Nanobody replacements against Small ubiquitin-related modifier 2-like

Target, Small ubiquitin-related modifier 2-like from Oleaceae: MAVNSNGKRPLEMPIDHPKIKLCIKTQDGDEVYYRVRRDRKIHSLLMAYCKEKNFEYEVMRFVYDGRRLDVKKTPDEIGMEDEDSIDAFTHGSGGGYLTMTLG

Starting nanobody, numbered sequentially along the chain: QVQLVESGGGLVQAGGSLRLSCAVSGRTDDIYLTGWFRQAPGKEREFVATIRTIKGTTLYADSVKGRFTISRDTAKNMVFLQMNSLKIEDTALYYCAVSTNGSLERFYQQEYYAYWGQGTQVTVSS

Here is the predicted structure of the unmutated complex.
């Protein structure tokens, strides 16, 4: 089995695809799409989303595939793929809630 | 911390099959890859297969493609390696390992994996 000039095994190397398309879905069914860098912390996307929607970031919860997002990780580190969705909620979506709208 | 326990190794004739299991316990919410490596006597540890925890994307070393299948049971925090059409050169100590980074840039490098099991022996005889 041949290896490349850097001594790496002949495995498929990841394609350098600097941006992916992600969807943020609000609890009311609204969908907003963003193209983001795979190597930039997800926190920056969430801040941009909150600014665009006039939401207070601190009262929002973001969930990806059943897990609360670790905002200090990048899409690559989380394992996000192109066309993936993030679910956005406000606290208290059941009965003990803060606010349903901001701004 | 994370603990990994491999099982399912054994002695099998060439052309046979084995299924390895890896039970993952402890702090697992930071685990984004679970993979298998193997080490034959006198050889360096080498990558076999890995699976992304969230999306289930699988990646294989060329030497095992088409013969081995990695899969998972997320409810039980288990990962499996189904090994079919086993060859004598598949004889090795098989290790389960996990990474806290799901990027596919270095998934094949053992240094990318933070936690390791103690291994389960697979011996393929003629």
């Amino acid at each position: 089995m041949a290896v490349n000039s850097n001594g790496k095994r002949p495995l498929e190397m990841p394609i350098d695809h600097p941006k992916i398309k992600l969807c943020i879905k609000t609890q009311d069914g609204d969908e907003v799409y963003y193209r983001v860098r795979r190597d930039r912390k997800i926190h920056s996307l969430l801040m941009a989303y909150c600014k665009e929607k006039n939401f207070e970031y601190e009262v929002m919860r973001f969930v990806y595939d059943g897990r609360r997002l670790d905002v200090k990780k990048t899409p690559d580190e989380i394992g996000m793929e192109d066309e993936d969705s993030i679910d956005a909620f406000t606290h208290g979506s059941g009965g003990g809630y803060l606010t349903m709208t901001l701004g | 911390q994370v603990q990994l326990v491999e099982s399912g190794g054994g002695l099998v004739q060439a052309g046979g099959s084995l299924r390895l299991s890896c039970a993952v316990s402890g702090r697992t919410d930071d685990i984004y890859l679970t993979g298998w490596f193997r080490q034959a006597p006198g050889k360096e540890r080498e990558f076999v297969a890995t699976i992304r925890t969230i999306k289930g994307t699988t990646l294989y070393a060329d030497s095992v493609k088409g013969r081995f299948t990695i899969s998972r049971d997320t409810a039980k925090n288990m990962v499996f390696l189904q090994m079919n059409s086993l060859k004598i050169e598949d004889t090795a100590l098989y290790y389960c390992a996990v990474s806290t980074n799901g990027s596919l840039e270095r998934f094949y490098q053992q240094e990318y994996y933070a936690y390791w099991g103690q291994g389960t022996q697979v011996t393929v005889s003629s």

All structures, and every gain or loss of binding, were computed rather than measured.

Step 1. R52S, in CDR2 of the binder, reduced predicted binding. The arginine had rested against target G79, hydrogen-bonded to its backbone and formed a salt bridge with target E81. Serine is short and uncharged, so it probably could not do the same work. The variant had no reliable placement on the target, and the starting design remained the running best.

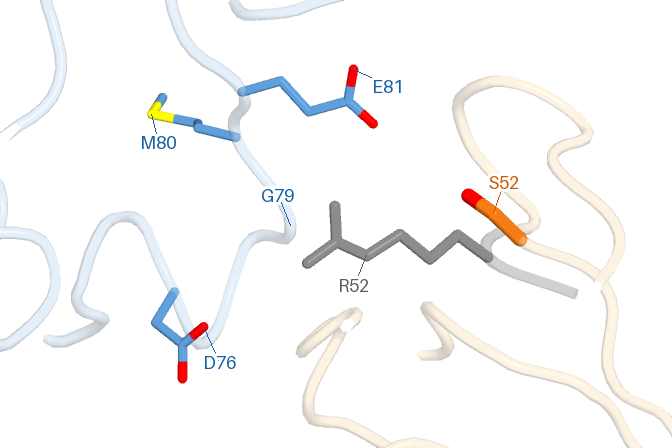
R52S, with the old side chain in gray, the new one in orange, and target D76, G79, M80 and E81 in blue. The close-ups each come from a single predicted structure, whose polar contacts are dashed; the discussion ignores those that don't recur across predictions.

Step 2. Predicted affinity was lower with L104G/F107R in CDR3. Neither original residue had touched the target consistently, and the variant's binding mode was uncertain, so the contacts did not explain the loss. Exchanging hydrophobic side chains for a flexible glycine and a charged arginine may have unsettled the loop.

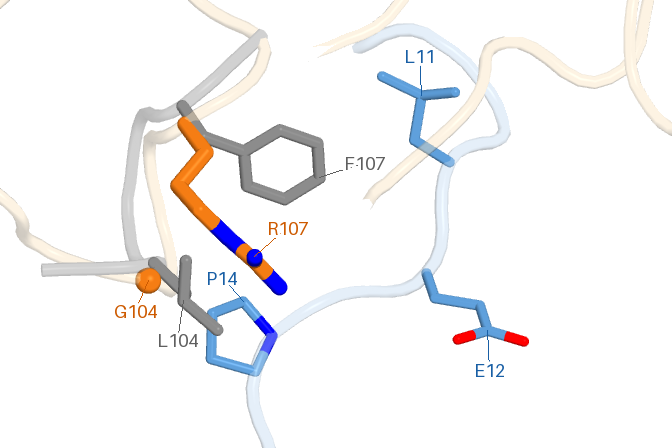
L104G/F107R laid onto the earlier design's pose, with target L11, E12 and P14.

Step 3. G102T, also in CDR3, reduced predicted binding. The glycine backbone had hydrogen-bonded to the backbone of target E77, whereas the threonine variant gave no dependable complex. Glycine allows close approach and unusual backbone angles, either of which a larger residue could have prevented.

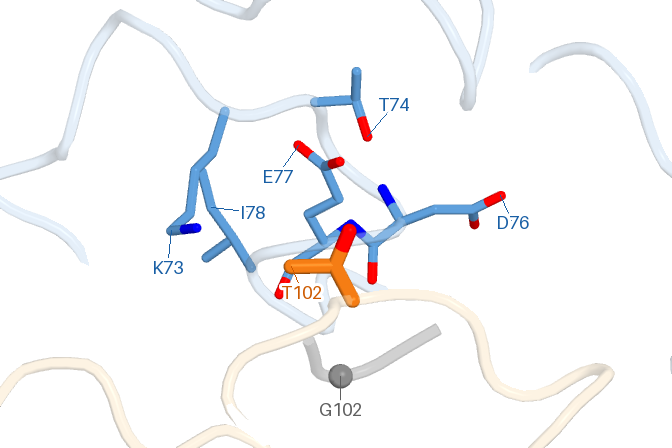
G102T laid onto the earlier design's pose, with target D76, E77 and I78.

Step 4. With Y32D in CDR1, predicted affinity was lower. The tyrosine had lain against target K73 and I78, and without it the binder could not be placed with confidence. Aspartate might seem a good partner for lysine, but the result suggested that the broad ring, able to cover the nonpolar parts of those side chains, mattered more.

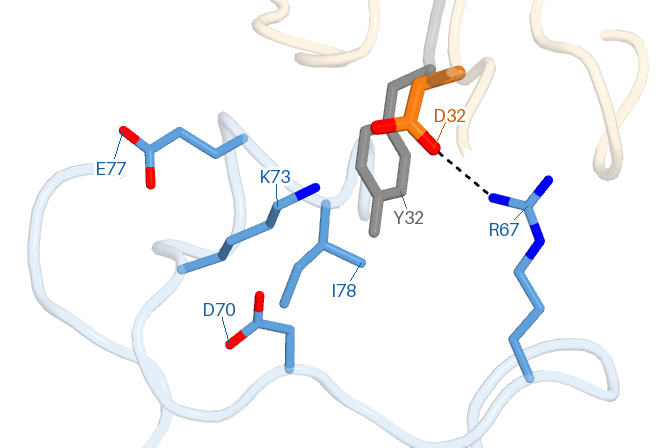
Y32D beside target R67, K73 and I78.

Step 5. I54L/F107V improved predicted binding and was carried forward as the running best. In CDR2, L54 touched target Y64, D65 and R67, as isoleucine had. In CDR3, V107 made no lasting contact, like the phenylalanine before it. The binder shifted on the target, perhaps because leucine's different branching seated it better, but neither replacement could be credited alone.

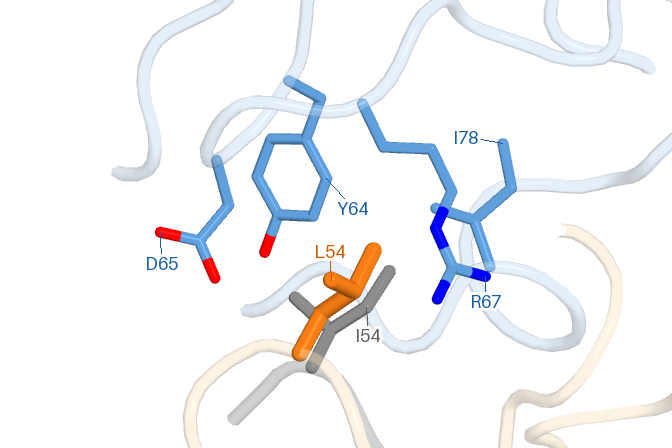
I54L beside target Y64, D65 and R67.

Step 6. Predicted binding was reduced by L104V/E105G in CDR3. L104 had no steady partner, while E105 sat near target D76, another negative charge. Removing that repulsion might have helped, yet no trustworthy complex emerged. The contacts offered no explanation, although an altered loop shape was one possibility.

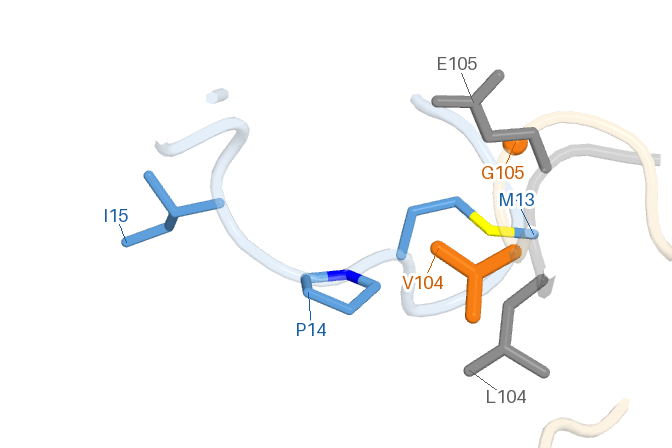
L104V/E105G with target M13, P14 and I15.

Step 7. L54K/E105I made predicted affinity much lower. L54 had nestled against target Y64, D65 and R67, and E105 had been close to target D76. The new arrangement was uncertain. Lysine may have fitted the leucine site poorly and brought a positive charge too near target R67, but its effect could not be separated from that of E105I.

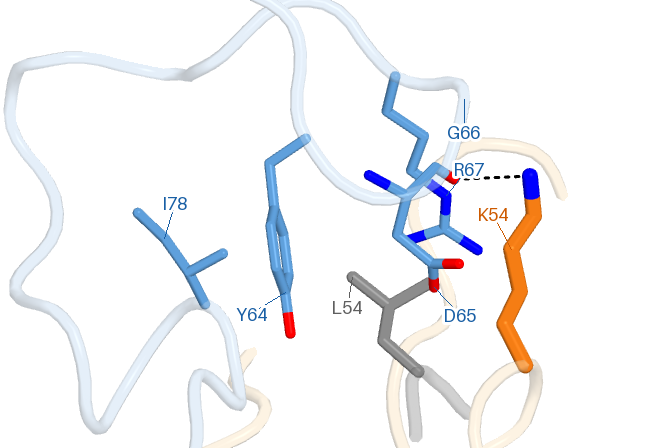
L54K beside target Y64, D65 and R67.

Step 8. Y32L greatly reduced predicted binding. In the running best, this tyrosine leaned on target R67 as well as K73 and I78, while the leucine variant found no convincing position. Hydrophobicity alone was apparently insufficient. A flat aromatic ring can lie along arginine and lysine side chains in a way that neither leucine nor aspartate can.

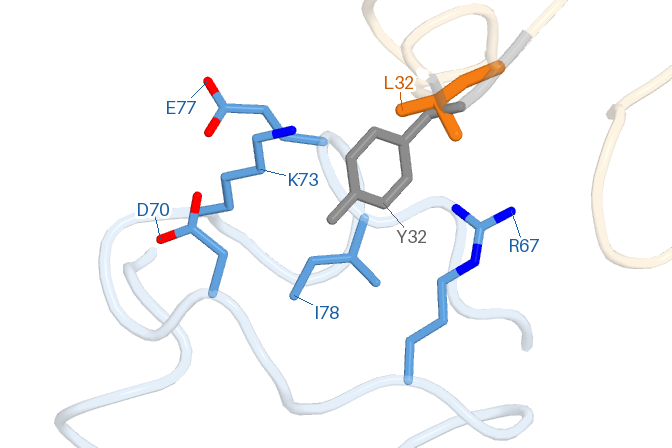
Y32L beside target R67, K73 and I78.

Step 9. Predicted affinity was higher with T53V/Y108W, and both replacements joined the running best. V53 in CDR2 only grazed target R67, as threonine had. In CDR3, Y108 had lacked a steady contact, but W108 lay against target K8, R9, P10 and M13, near the N terminus. Binder F47 and L59 also met target P10, and binder D62 hydrogen-bonded to the backbone of target L11. Tryptophan's larger ring was the likelier source of the gain, though it was not tested alone.

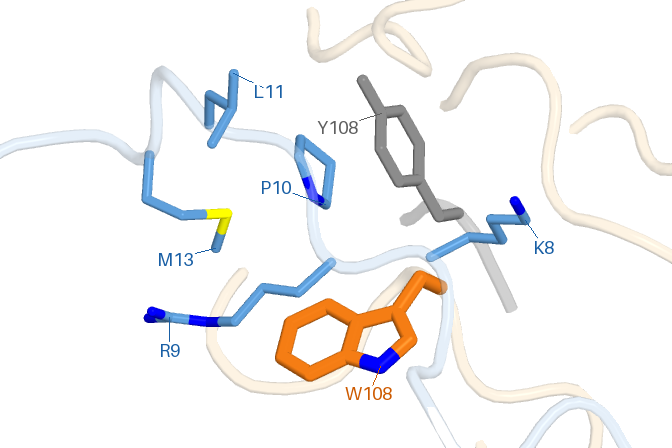
Y108W with target K8, R9, P10 and M13.

Step 10. V53Y/L54Y sharply reduced predicted binding. V53 had been at the edge of target R67, and L54 had fitted against target Y64 and R67. Adjacent tyrosines may have been too bulky for this part of CDR2, but the predicted complex was too uncertain to show it.

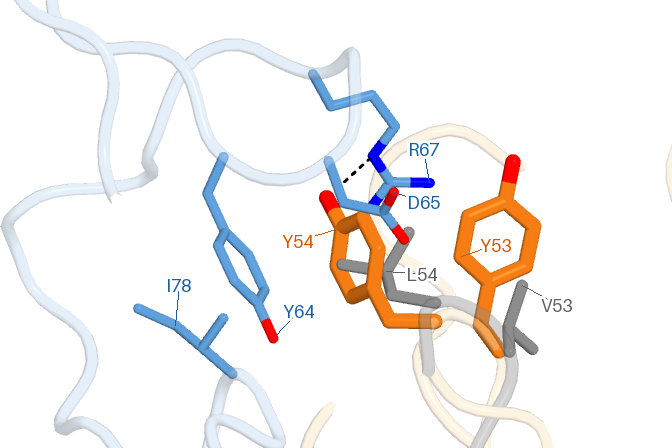
V53Y/L54Y beside target Y64, D65 and R67.

Step 11. With D29I/S103P, predicted affinity was far lower. D29 in CDR1 had made a backbone hydrogen bond to target R67. S103 in CDR3 had sat against target D76, their backbones hydrogen-bonded. The variant could not be positioned reliably. Proline restricts the backbone and lacks an amide hydrogen, so it may have disturbed a closely fitted segment, though D29I could also have contributed.

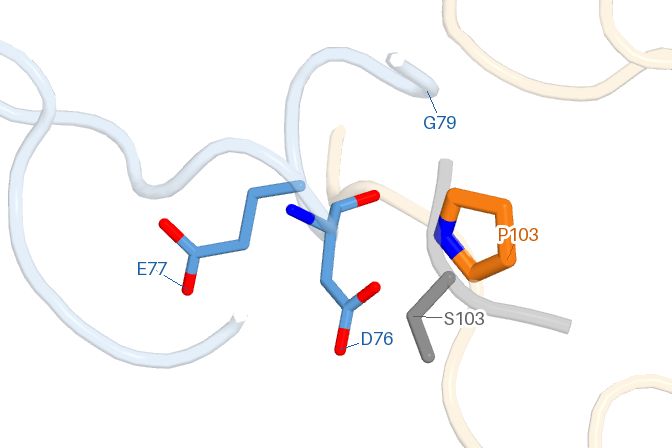
S103P laid onto the earlier design's pose, with target D76, E77 and G79.

Step 12. N101G in CDR3 strongly reduced predicted binding. Asparagine had pressed against E77 in the target's short helix, which glycine scarcely reached. Binder W108 also lost contact with target K8, and a new salt bridge between binder E105 and target R38 did not compensate. The asparagine probably both covered the helix and steadied the loop.

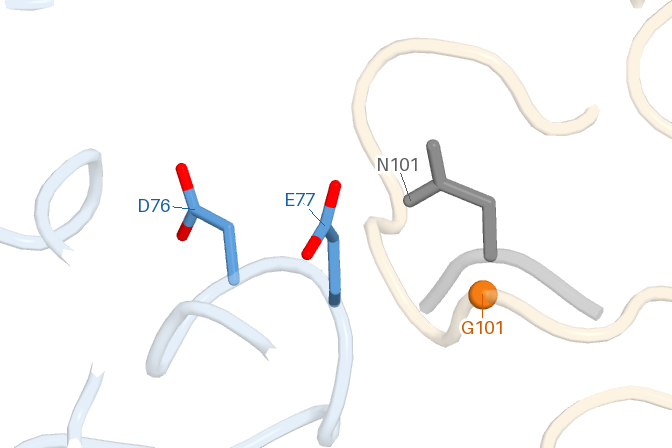
N101G beside target D76 and E77.

Step 13. Y32V/W108D gave much lower predicted affinity. It removed the ring that met target R67, K73 and I78, together with the one that met target K8, R9, P10 and M13, and left no clear binding mode. The smaller side chains probably could not cover those surfaces, even though aspartate offered a charge opposite to that of target K8 and R9. Each replacement's share of the loss was unknown.

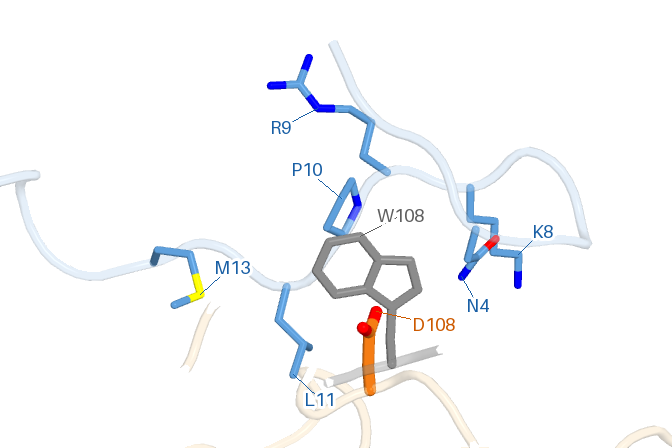
W108D with target K8, R9, P10 and M13.

Step 14. Predicted binding was greatly reduced by G102H. As with threonine, a well-defined complex with a backbone hydrogen bond to target E77 gave way to an uncertain one. Losses with such different side chains suggested that the position needed glycine's small size or backbone freedom.

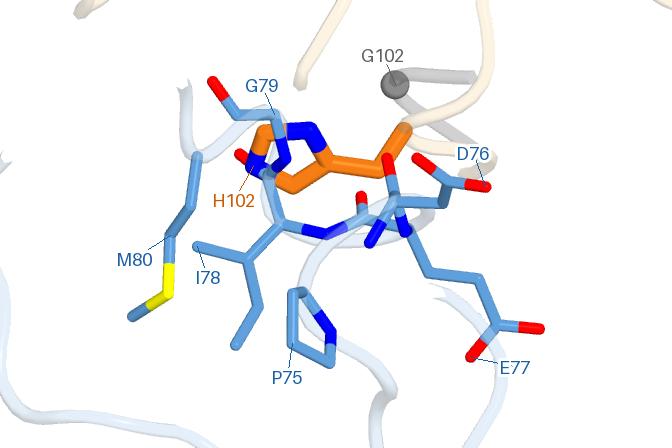
G102H laid onto the earlier design's pose, with target D76, E77, I78 and G79.

Step 15. S103F left predicted affinity far lower. Phenylalanine kept both the contact and the backbone hydrogen bond with target D76, but the binder shifted. Binder D62 lost its hold on target L11, binder R52 gained a hydrogen bond to the backbone of target G79, and binder E105 moved away from target D76. These mixed changes did not clearly explain so large a loss, though the bulky ring may have forced a poorer overall fit.

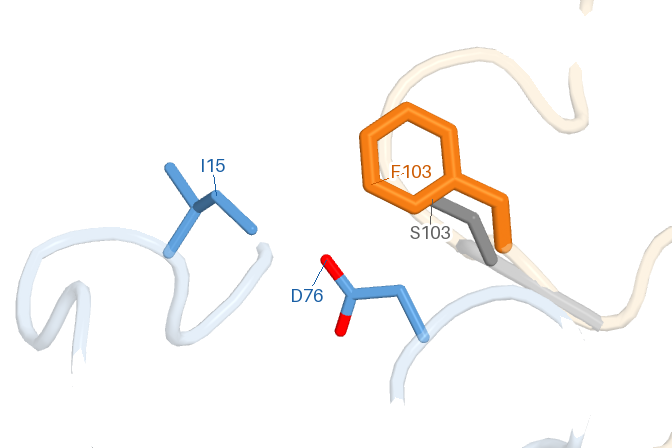
S103F with target I15 and D76.

Step 16. D29Q/S103T reduced predicted binding. Q29 preserved the backbone hydrogen bond to target R67, but T103 only brushed target D76 and E77 and lacked serine's backbone bond. The binder moved, and its W108 lost target K8. This pointed to a poor fit for even a modestly larger residue at 103, without ruling out an effect of D29Q.

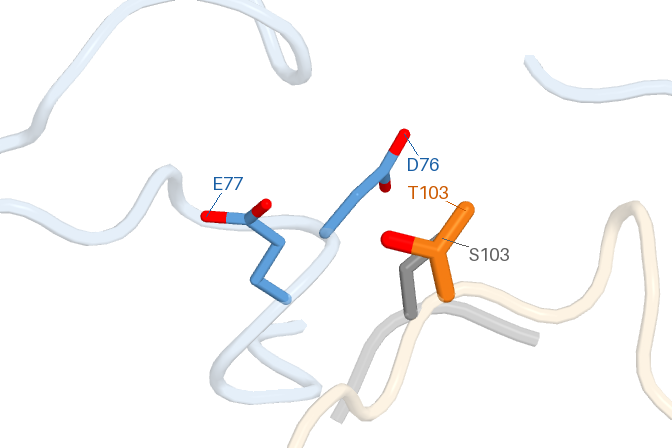
S103T beside target D76 and E77.

Step 17. Predicted affinity was much lower with Y32N/R52M. Y32 had covered target R67, K73 and I78, while R52 by now only rested on target G79. No credible complex was obtained. Asparagine lacked the aromatic face and methionine the positive charge, consistent with the earlier losses at each position.

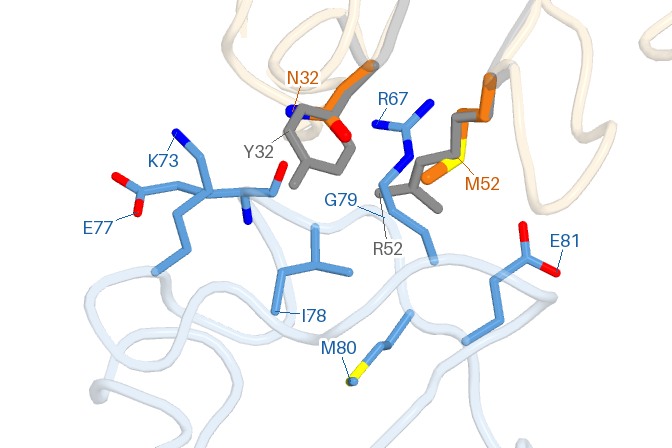
Y32N/R52M laid onto the earlier design's pose, with target R67, K73, I78, G79 and E81.

Step 18. R52K greatly improved predicted binding and became part of the running best. Where arginine had merely touched target G79, lysine also hydrogen-bonded to its backbone and formed a salt bridge with target E81, recovering interactions seen in the starting design. Binder K55 traded contact with target Y64 for contact with target D84, and binder D62 let go of target L11. Lysine's compact charged tip probably suited the space better than arginine's broad one at this stage.

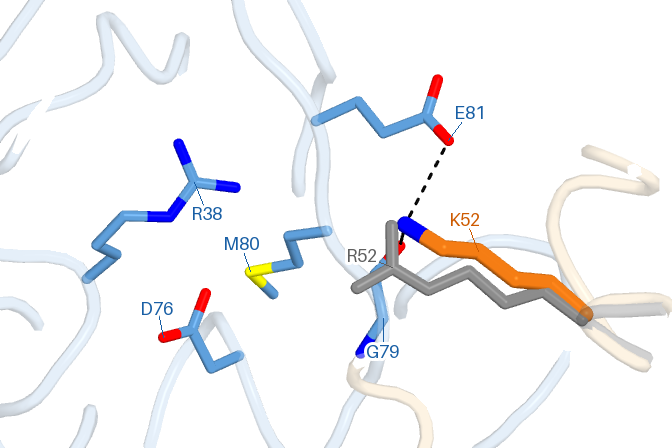
R52K beside target G79, M80 and E81.

Step 19. L54I/L104P made predicted affinity far lower. L54 had lain against target Y64 and R67, L104 had no persistent contact, and the variant's placement was unreliable. Isoleucine at 54 had been compatible with the starting complex, so distortion of CDR3 by proline was the likelier cause, although this was not isolated.

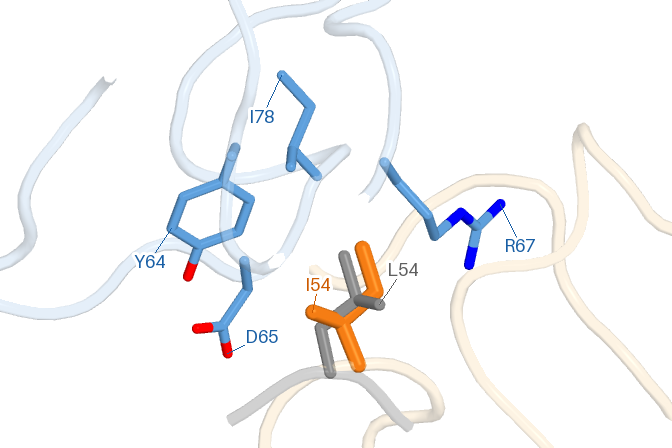
L54I beside target Y64, D65 and R67.

The best design overall came from step 18 and carried R52K/T53V/I54L/F107V/Y108W. Its interface was modelled with confidence, and its predicted affinity was much higher than that of the starting design.

Final sequence: QVQLVESGGGLVQAGGSLRLSCAVSGRTDDIYLTGWFRQAPGKEREFVATIKVLKGTTLYADSVKGRFTISRDTAKNMVFLQMNSLKIEDTALYYCAVSTNGSLERVWQQEYYAYWGQGTQVTVSS

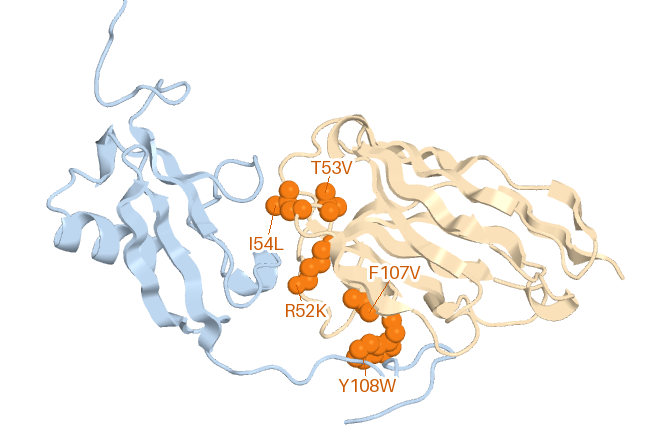
The whole final complex, with the target in pale blue, the binder in pale orange and side chains that differ from the start as orange spheres.

Against this target, the predictions favored a positive side chain at binder position 52, best of all lysine, reaching target G79 and E81. Binder K55 and T57, never varied, added bonds to the acidic target residues D84 and E81. They favored tyrosine at 32 over target R67, K73 and I78, and an intact N101, G102 and S103 along the target helix at D76 and E77. Leucine at 54 against target Y64 and R67, and tryptophan at 108 against target G7, K8 and R9, were also favored, though each arrived with another replacement.

The predictions disfavored removing the ring at binder position 32 or the charge at 52, trimming 101, and enlarging 102 or 103. On the weaker evidence of paired replacements, they also disfavored bulk or charge at 54, aspartate at 108, and changes to L104 or E105, even where the contacts made those residues look dispensable.